# Designing a minibinder against the iron transporter FeoA

The target is FeoA from Burkholderiales, a small protein of the bacterial ferrous iron uptake system. The site spans several strands, their neighboring loops and nearby helical residues, and combines nonpolar side chains with several arginines.

Target sequence: MNGAAAAAISLDQLPSHQWATVLDVSRPDEAEERELVLRLTEIGFVPGEVVRIVASGVPGREPLAVRLGHTTFALRRHEAALVRVLPGAAGHG

Starting binder, a helical protein of 73 residues: MLSDEEAEDLVDAYAIQFVNALASGDYEKALNILEKLRREIIRRGVSPRMMREVMKMIEDNKEFLEEWKEEHQ

Predicted structure:
Amino acid sequence: MNGAAAAAISLDQLPSHQWATVLDVSRPDEAEERELVLRLTEIGFVPGEVVRIVASGVPGREPLAVRLGHTTFALRRHEAALVRVLPGAAGHG
Amino acid sequence: MLSDEEAEDLVDAYAIQFVNALASGDYEKALNILEKLRREIIRRGVSPRMMREVMKMIEDNKEFLEEWKEEHQ
């Protein structure tokens, strides 16, 4: 229970004031989404990186402004849904 | 000259404006926000590492803007 990656969620479900650590980027079956996964990895969504949602666009709650390390990137919700994160990484102190 | 933390905060403030402009369909404003960030980072000065990271981020977000715009027209 307590050691469970069962707390892992997709990035698009992370509450705005919550830090998380990237676990991985999901691999969809379709070739177009595989290219998206590679782009996310090149941007820096790799295991161990710290992320936080800074804002979501109004109206429609997208795109998301996502802090990744030292800078902030815009993501569509379906792109963020490919990123798996473990919430609370900074709070375990 | 901005510290890394101050530069990160500035980037966050512009990122909030950028995503709201995109959500509202105001693509000219979204582009202007990125250009203003570029000018501010250059004017204020930041560490060489931060300069490289912010300029790359701006280019990545310009690509995102173009894709977003094409999808929503």

Nothing here is measured: the structures are computed, and each substitution's effect is inferred from the predicted interface. Each step alters the best design so far, called the parent, and is compared with it.

## The arginines at either end of the site

What follows from E67H, given that the binder's Glu67, in helix 3, forms salt bridges with target Arg39 and Arg76?

The substitution is predicted to be tolerated, with about the same result as the parent, which is retained. His67 only grazes Arg76, while binder Val19 gains contact with target Ala74. The two salt bridges appear dispensable.

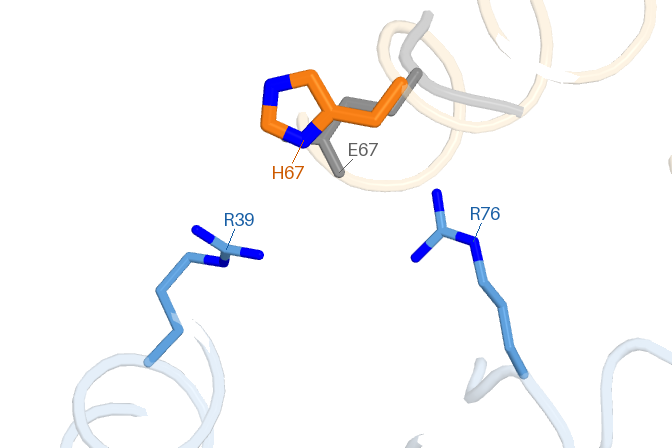
E67H beside target Arg39 and Arg76, with the old side chain gray, the new one orange and target residues blue. Each close-up shows one of several predicted models, with close polar atoms joined by dashes; the text counts only contacts that most of the models share.

How do D12I and A23I fare in helix 1, where Asp12 touches target Val54, pairs with Arg67 and hydrogen-bonds to Thr72, and Ala23 rests on target Gly57 and Val58?

The pair is predicted to be severely damaging and is dropped. No reliable binding arrangement emerges. Isoleucine cannot make aspartate's polar bonds and may crowd the loop opposite position 23; either could be responsible.

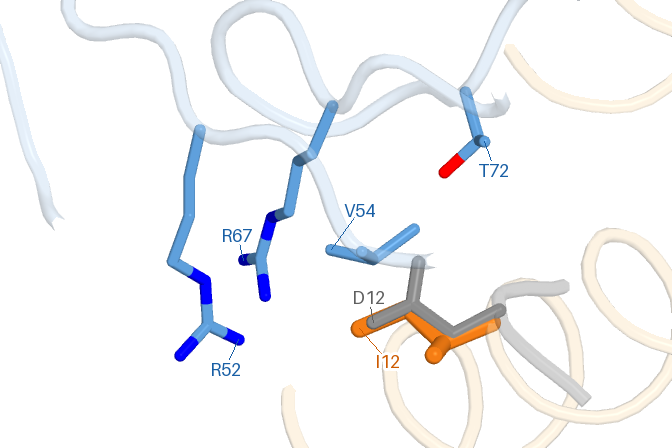
D12I with target Arg52, Val54, Arg67 and Thr72.

What about E8W with D60N, when binder Glu8 pairs with target Arg67 and hydrogen-bonds to His70, and Asp60 lies against target Phe73?

The prediction is that this step is damaging, so the parent stays. Trp8 keeps the His70 contacts but loses the salt bridge. Asn60 still touches Phe73, though binder Met57 no longer does. The missing charge pair is a plausible cause, but it is not isolated.

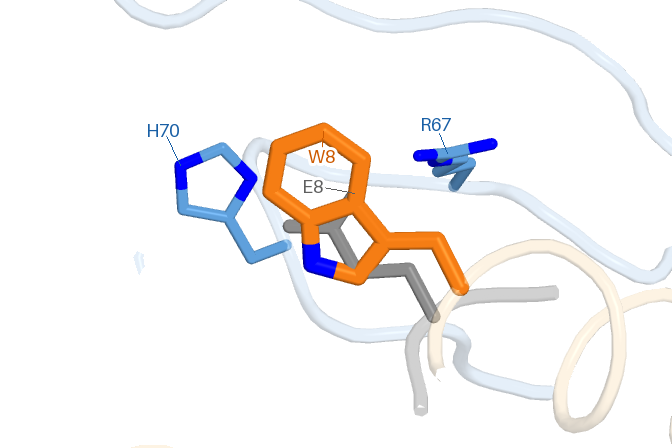
E8W with target Arg67 and His70.

What if the same Glu8, partner of target Arg67 and His70, undergoes E8Q while A23V replaces the alanine against target Gly57 and Val58?

Together they are predicted to be very damaging and are discarded. The binder cannot be placed with confidence. As in the other Ala23 step, a lost acid accompanies a larger side chain at 23, so charge and crowding remain entangled.

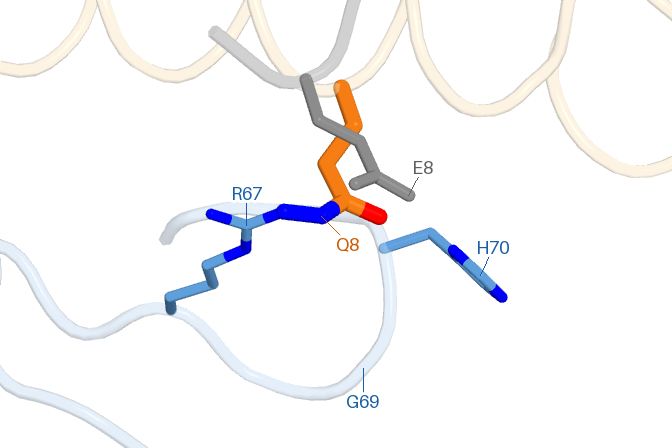
E8Q with target Arg67, Gly69 and His70.

## The loops and the strand around Ala74

Where do S24L and W68F lead, given that binder Ser24 just brushes target Val58 and Trp68 lies against target Glu62, Pro63 and Arg76?

This combination is predicted to be strongly damaging and is not kept. Leu24 and Ala23 reach target Pro59, Phe68 keeps tryptophan's three partners, and binder Met57 leaves target Thr72. The contacts explain little of so large a decline, though the smaller ring may cover its patch less fully.

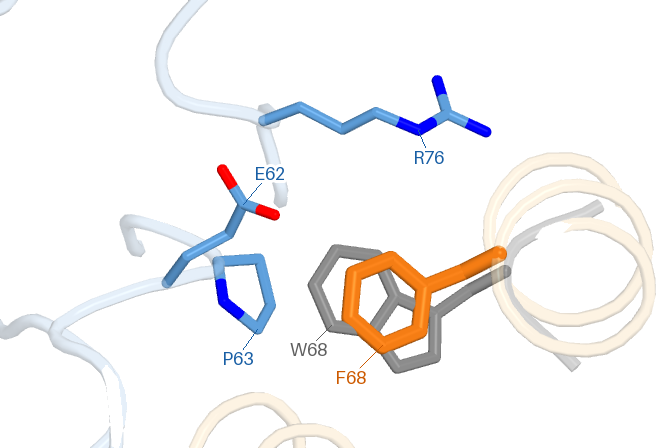
W68F with target Glu62, Pro63 and Arg76.

What comes of V19I and F64N, where binder Val19 touches target Pro63 and Ala65, and Phe64 sits among target Pro63, Ala74, Leu75 and Arg76?

A heavily damaging effect is predicted, and the parent stands. The modelled complex is too uncertain to read. Asparagine probably cannot replace a broad nonpolar ring, although the larger Ile19 may also contribute.

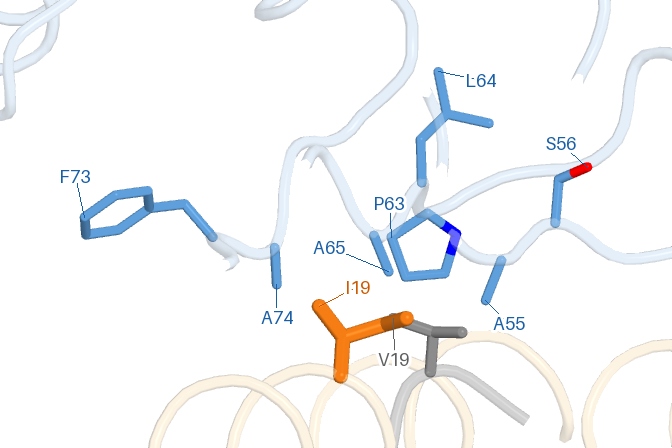
V19I with target residues including Pro63, Ala65 and Ala74.

How does the design respond to A15Y and N20K, with binder Ala15 against target Thr72 and Asn20 hydrogen-bonded to the backbone of target Val58?

These substitutions are predicted to be highly damaging and are set aside. No dependable pose is found. Tyrosine may be too bulky here, or lysine may fail to reproduce the backbone bond.

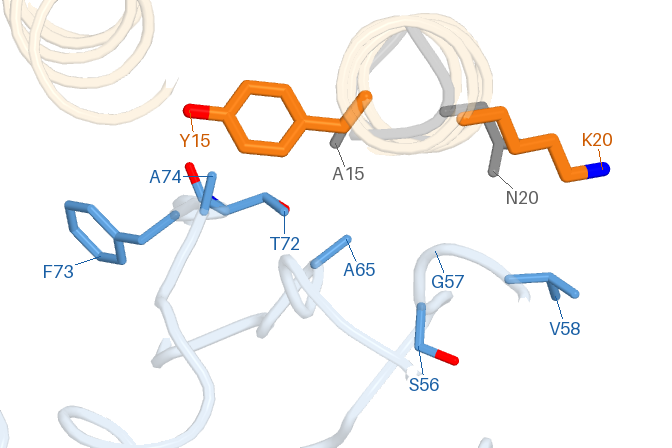
A15Y and N20K with target residues including Val58 and Thr72.

## The strand faces and the His70 loop

What do D12E and M51K do, when binder Asp12 contacts target Val54, Arg67 and Thr72, and Met51 has no lasting target contact?

The pair is predicted to be advantageous and becomes the parent. Glu12 gives up the Thr72 hydrogen bond but bridges both Arg52 and Arg67, still touching Val54. Binder Asp9 also pairs with Arg67, and binder Glu53 meets target His70. Glutamate's extra reach is the likely explanation, although Lys51, which makes no steady contact, could help indirectly.

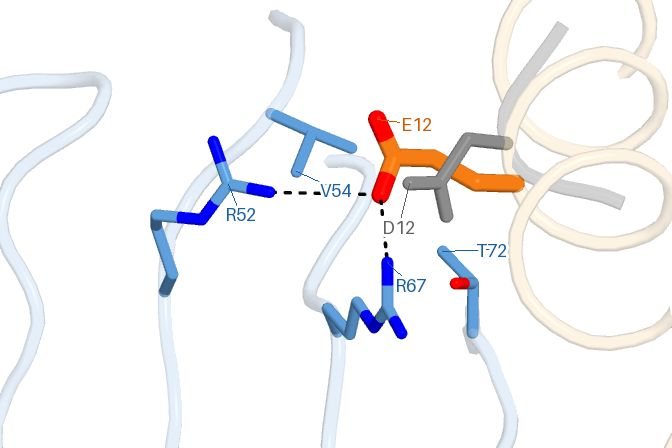
D12E with target Arg52, Val54, Arg67 and Thr72.

And D60V with F64D, replacing the binder's aspartate on target Phe73 and its ring among target Pro63, Ala74, Leu75 and Arg76?

This step is predicted to be badly damaging and is left behind. Val60 touches Phe73 and adds target Ile43, while Asp64 pairs with target Arg39 but loses all of the ring's packing. A salt bridge seems a poor exchange for that nonpolar cover.

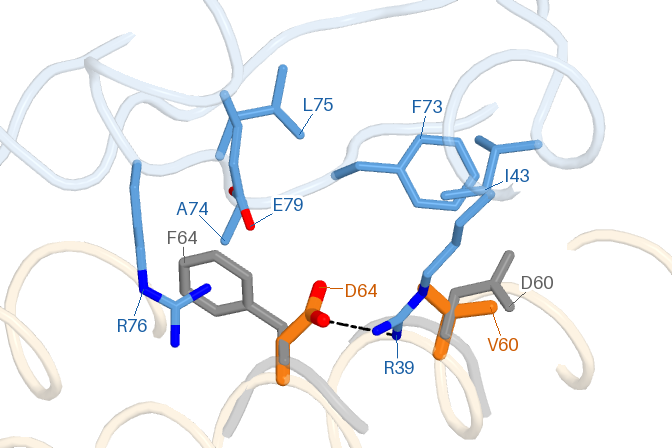
F64D and D60V with target residues including Arg39, Ile43, Phe73 and Leu75.

What is the effect of V11G and E53K, where binder Val11 touches target Thr71 and Glu53 touches target His70?

An advantageous effect is predicted, and both pass into the new parent. Gly11 makes only a faint contact with target Thr72, and Lys53 still lies on His70. The contacts do not account for the gain, and neither substitution can be credited alone.

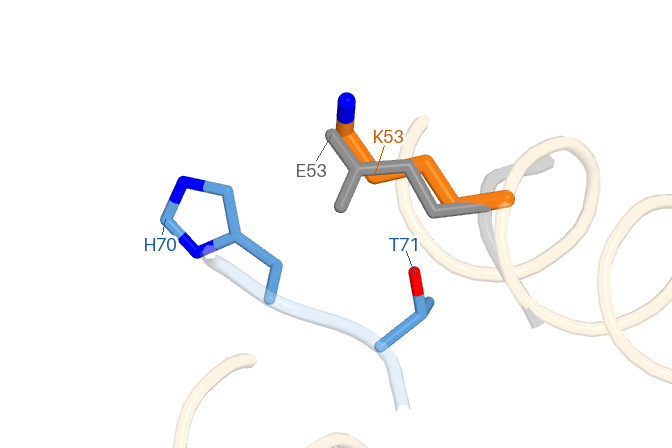
E53K with target His70 and Thr71.

## Helix 3 along Thr72 to Arg76

How do F64P and W68V turn out, given that both binder rings touch target Pro63 and Arg76, with Phe64 also on Ala74 and Leu75 and Trp68 on Glu62?

They are predicted to be deeply damaging, so both rings stay. The prediction yields no trustworthy pose. Two large surfaces disappear at once, and proline probably distorts the helix as well.

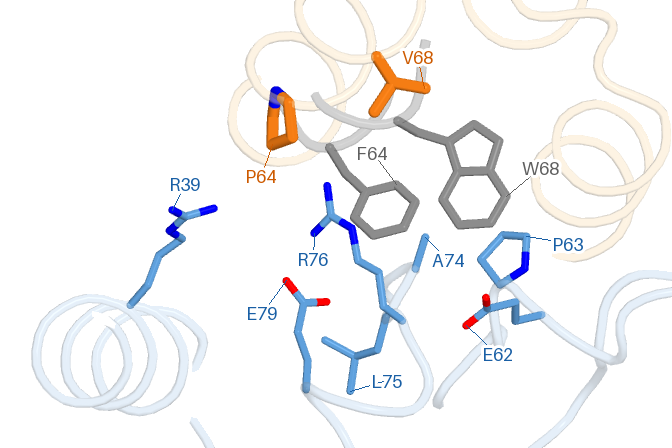
F64P and W68V, overlaid on the parent's pose, with target residues including Pro63, Leu75 and Arg76.

What happens with N61I alone, at a binder asparagine that hydrogen-bonds to the backbone of target Thr72 and Ala74?

On its own it is predicted to be severely damaging, and Asn61 is retained. The binder no longer settles convincingly on the target. An amide can both donate and accept hydrogen bonds along a strand, whereas isoleucine would presumably leave those backbone groups covered but unpaired.

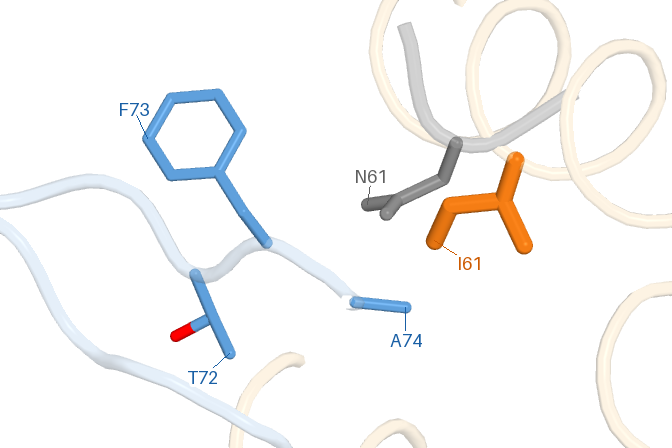
N61I with target Thr72, Phe73 and Ala74.

What does D60Y do at the binder aspartate that rests on target Phe73?

This single substitution is predicted to be advantageous and joins the parent. Tyr60 lies against target Arg39, Ile43 and Phe73 and hydrogen-bonds to the backbone of Ala74. A close approach of like charges, binder Glu67 and target Glu79, also disappears. Tyrosine probably suits the spot by combining a broad ring with a far-reaching hydroxyl, which neither asparagine nor valine offers.

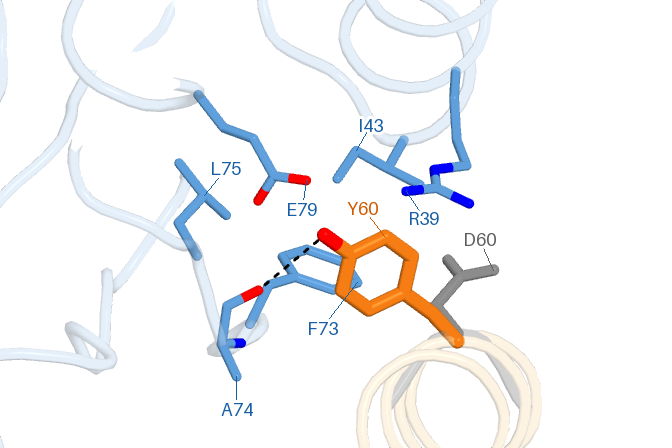
D60Y with target residues including Arg39, Ile43, Phe73 and Ala74.

## Helix 1 and its contacts around Val54 and Thr72

What results from A15W and E71Q, where binder Ala15 touches target Thr72 and Glu71 forms a salt bridge with target Arg76?

The two are predicted to be damaging and are not adopted. Trp15 still touches Thr72, and Gln71 holds Arg76 by a hydrogen bond only. Binder Asp9, Ile16 and Phe18 lose their contacts with target Arg67, Val54 and Ala74, respectively. This suggests that bulk at 15 displaces helix 1, though the lost charge may matter too.

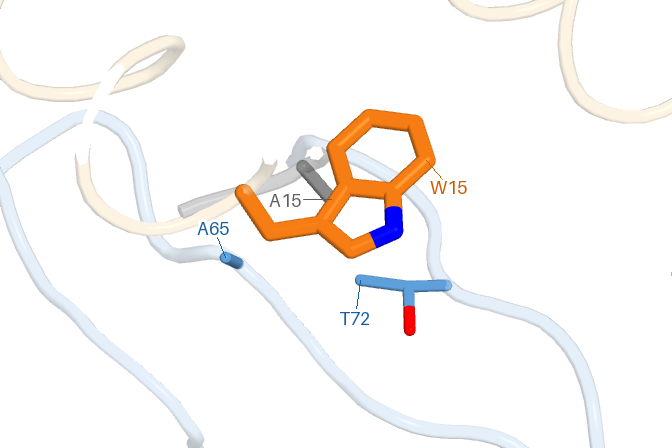
A15W with target Ala65 and Thr72.

How do D9Y and E12W fare, when both binder acids pair with target Arg67, and Glu12 also engages Arg52 and Val54?

The prediction is strongly damaging, leaving the parent unchanged. Tyr9 finds no steady partner, Trp12 keeps only Val54, and binder Lys53 leaves target His70. Aromatic bulk apparently cannot make up for the salt bridges.

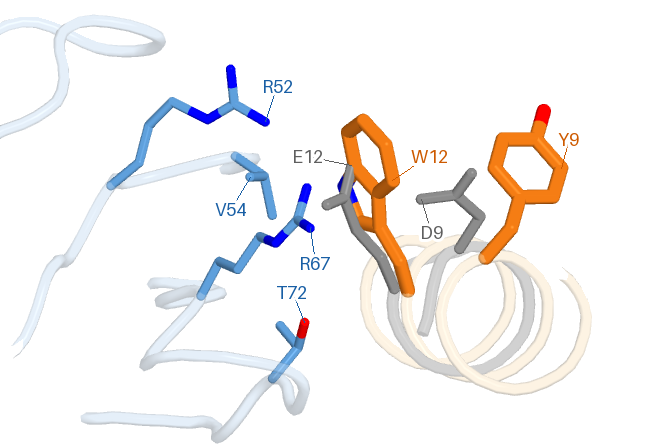
E12W and D9Y with target Arg52, Val54, Arg67 and Thr72.

What about E12Q and L22Y, with binder Glu12 on target Arg52, Val54 and Arg67, and Leu22 against target Pro63?

This pairing is predicted to be very damaging and is dropped. Gln12 touches Val54 and Thr72 and hydrogen-bonds to Arg67, but forms no salt bridge. Tyr22 stays on Pro63. Binder Lys53 loses target His70, while Met57 and Asn61 lose target Thr72. Since glutamine matches glutamate in size, charge looks important, but Tyr22 may share the blame.

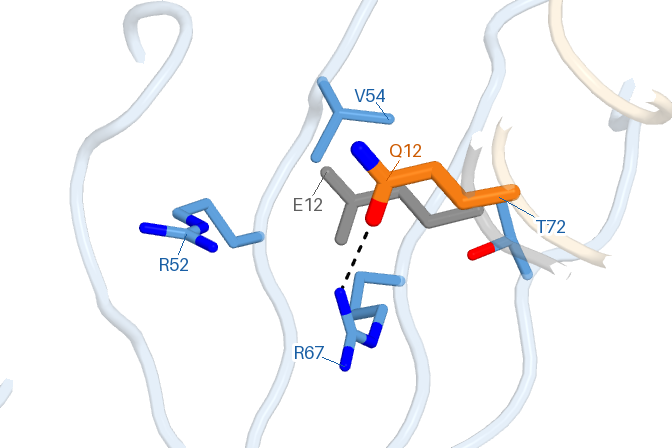
E12Q with target Arg52, Val54, Arg67 and Thr72.

## The whole interface

The best design carries V11G, D12E, M51K, E53K and D60Y. It is predicted to be far better than the start, with a confidently modelled interface.

Final sequence: MLSDEEAEDLGEAYAIQFVNALASGDYEKALNILEKLRREIIRRGVSPRMKRKVMKMIEYNKEFLEEWKEEHQ

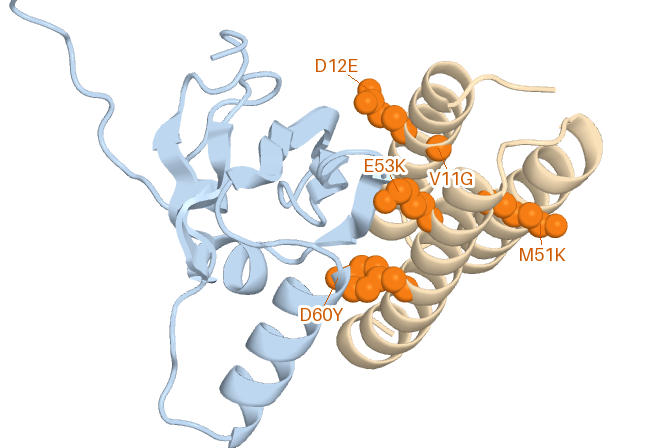
The final complex, with the target pale blue, the binder pale orange and side chains that differ from the start as orange spheres.

In helix 1, the predictions favor acids at binder positions 8, 9 and 12, facing target Arg67, with glutamate at 12 also reaching Arg52. Ile16, Phe18, Val19 and Leu22 supply nonpolar contacts, and alanine seems suited to 15 and 23.

In helix 3, they favor an amide at 61 for the target's backbone, tyrosine at 60 against target Ile43 and Phe73, and the rings of Phe64 and Trp68 over target Pro63 and Arg76. Binder Met57 covers target Thr71 to Phe73, while the charge at binder position 67 appears optional.

They argue against a nonpolar replacement for Asn61, removing the helix 1 acids, shrinking the rings at 64 and 68, and enlarging 15 or 23. Only the first of these warnings rests on a lone substitution; the others are inferred from pairs.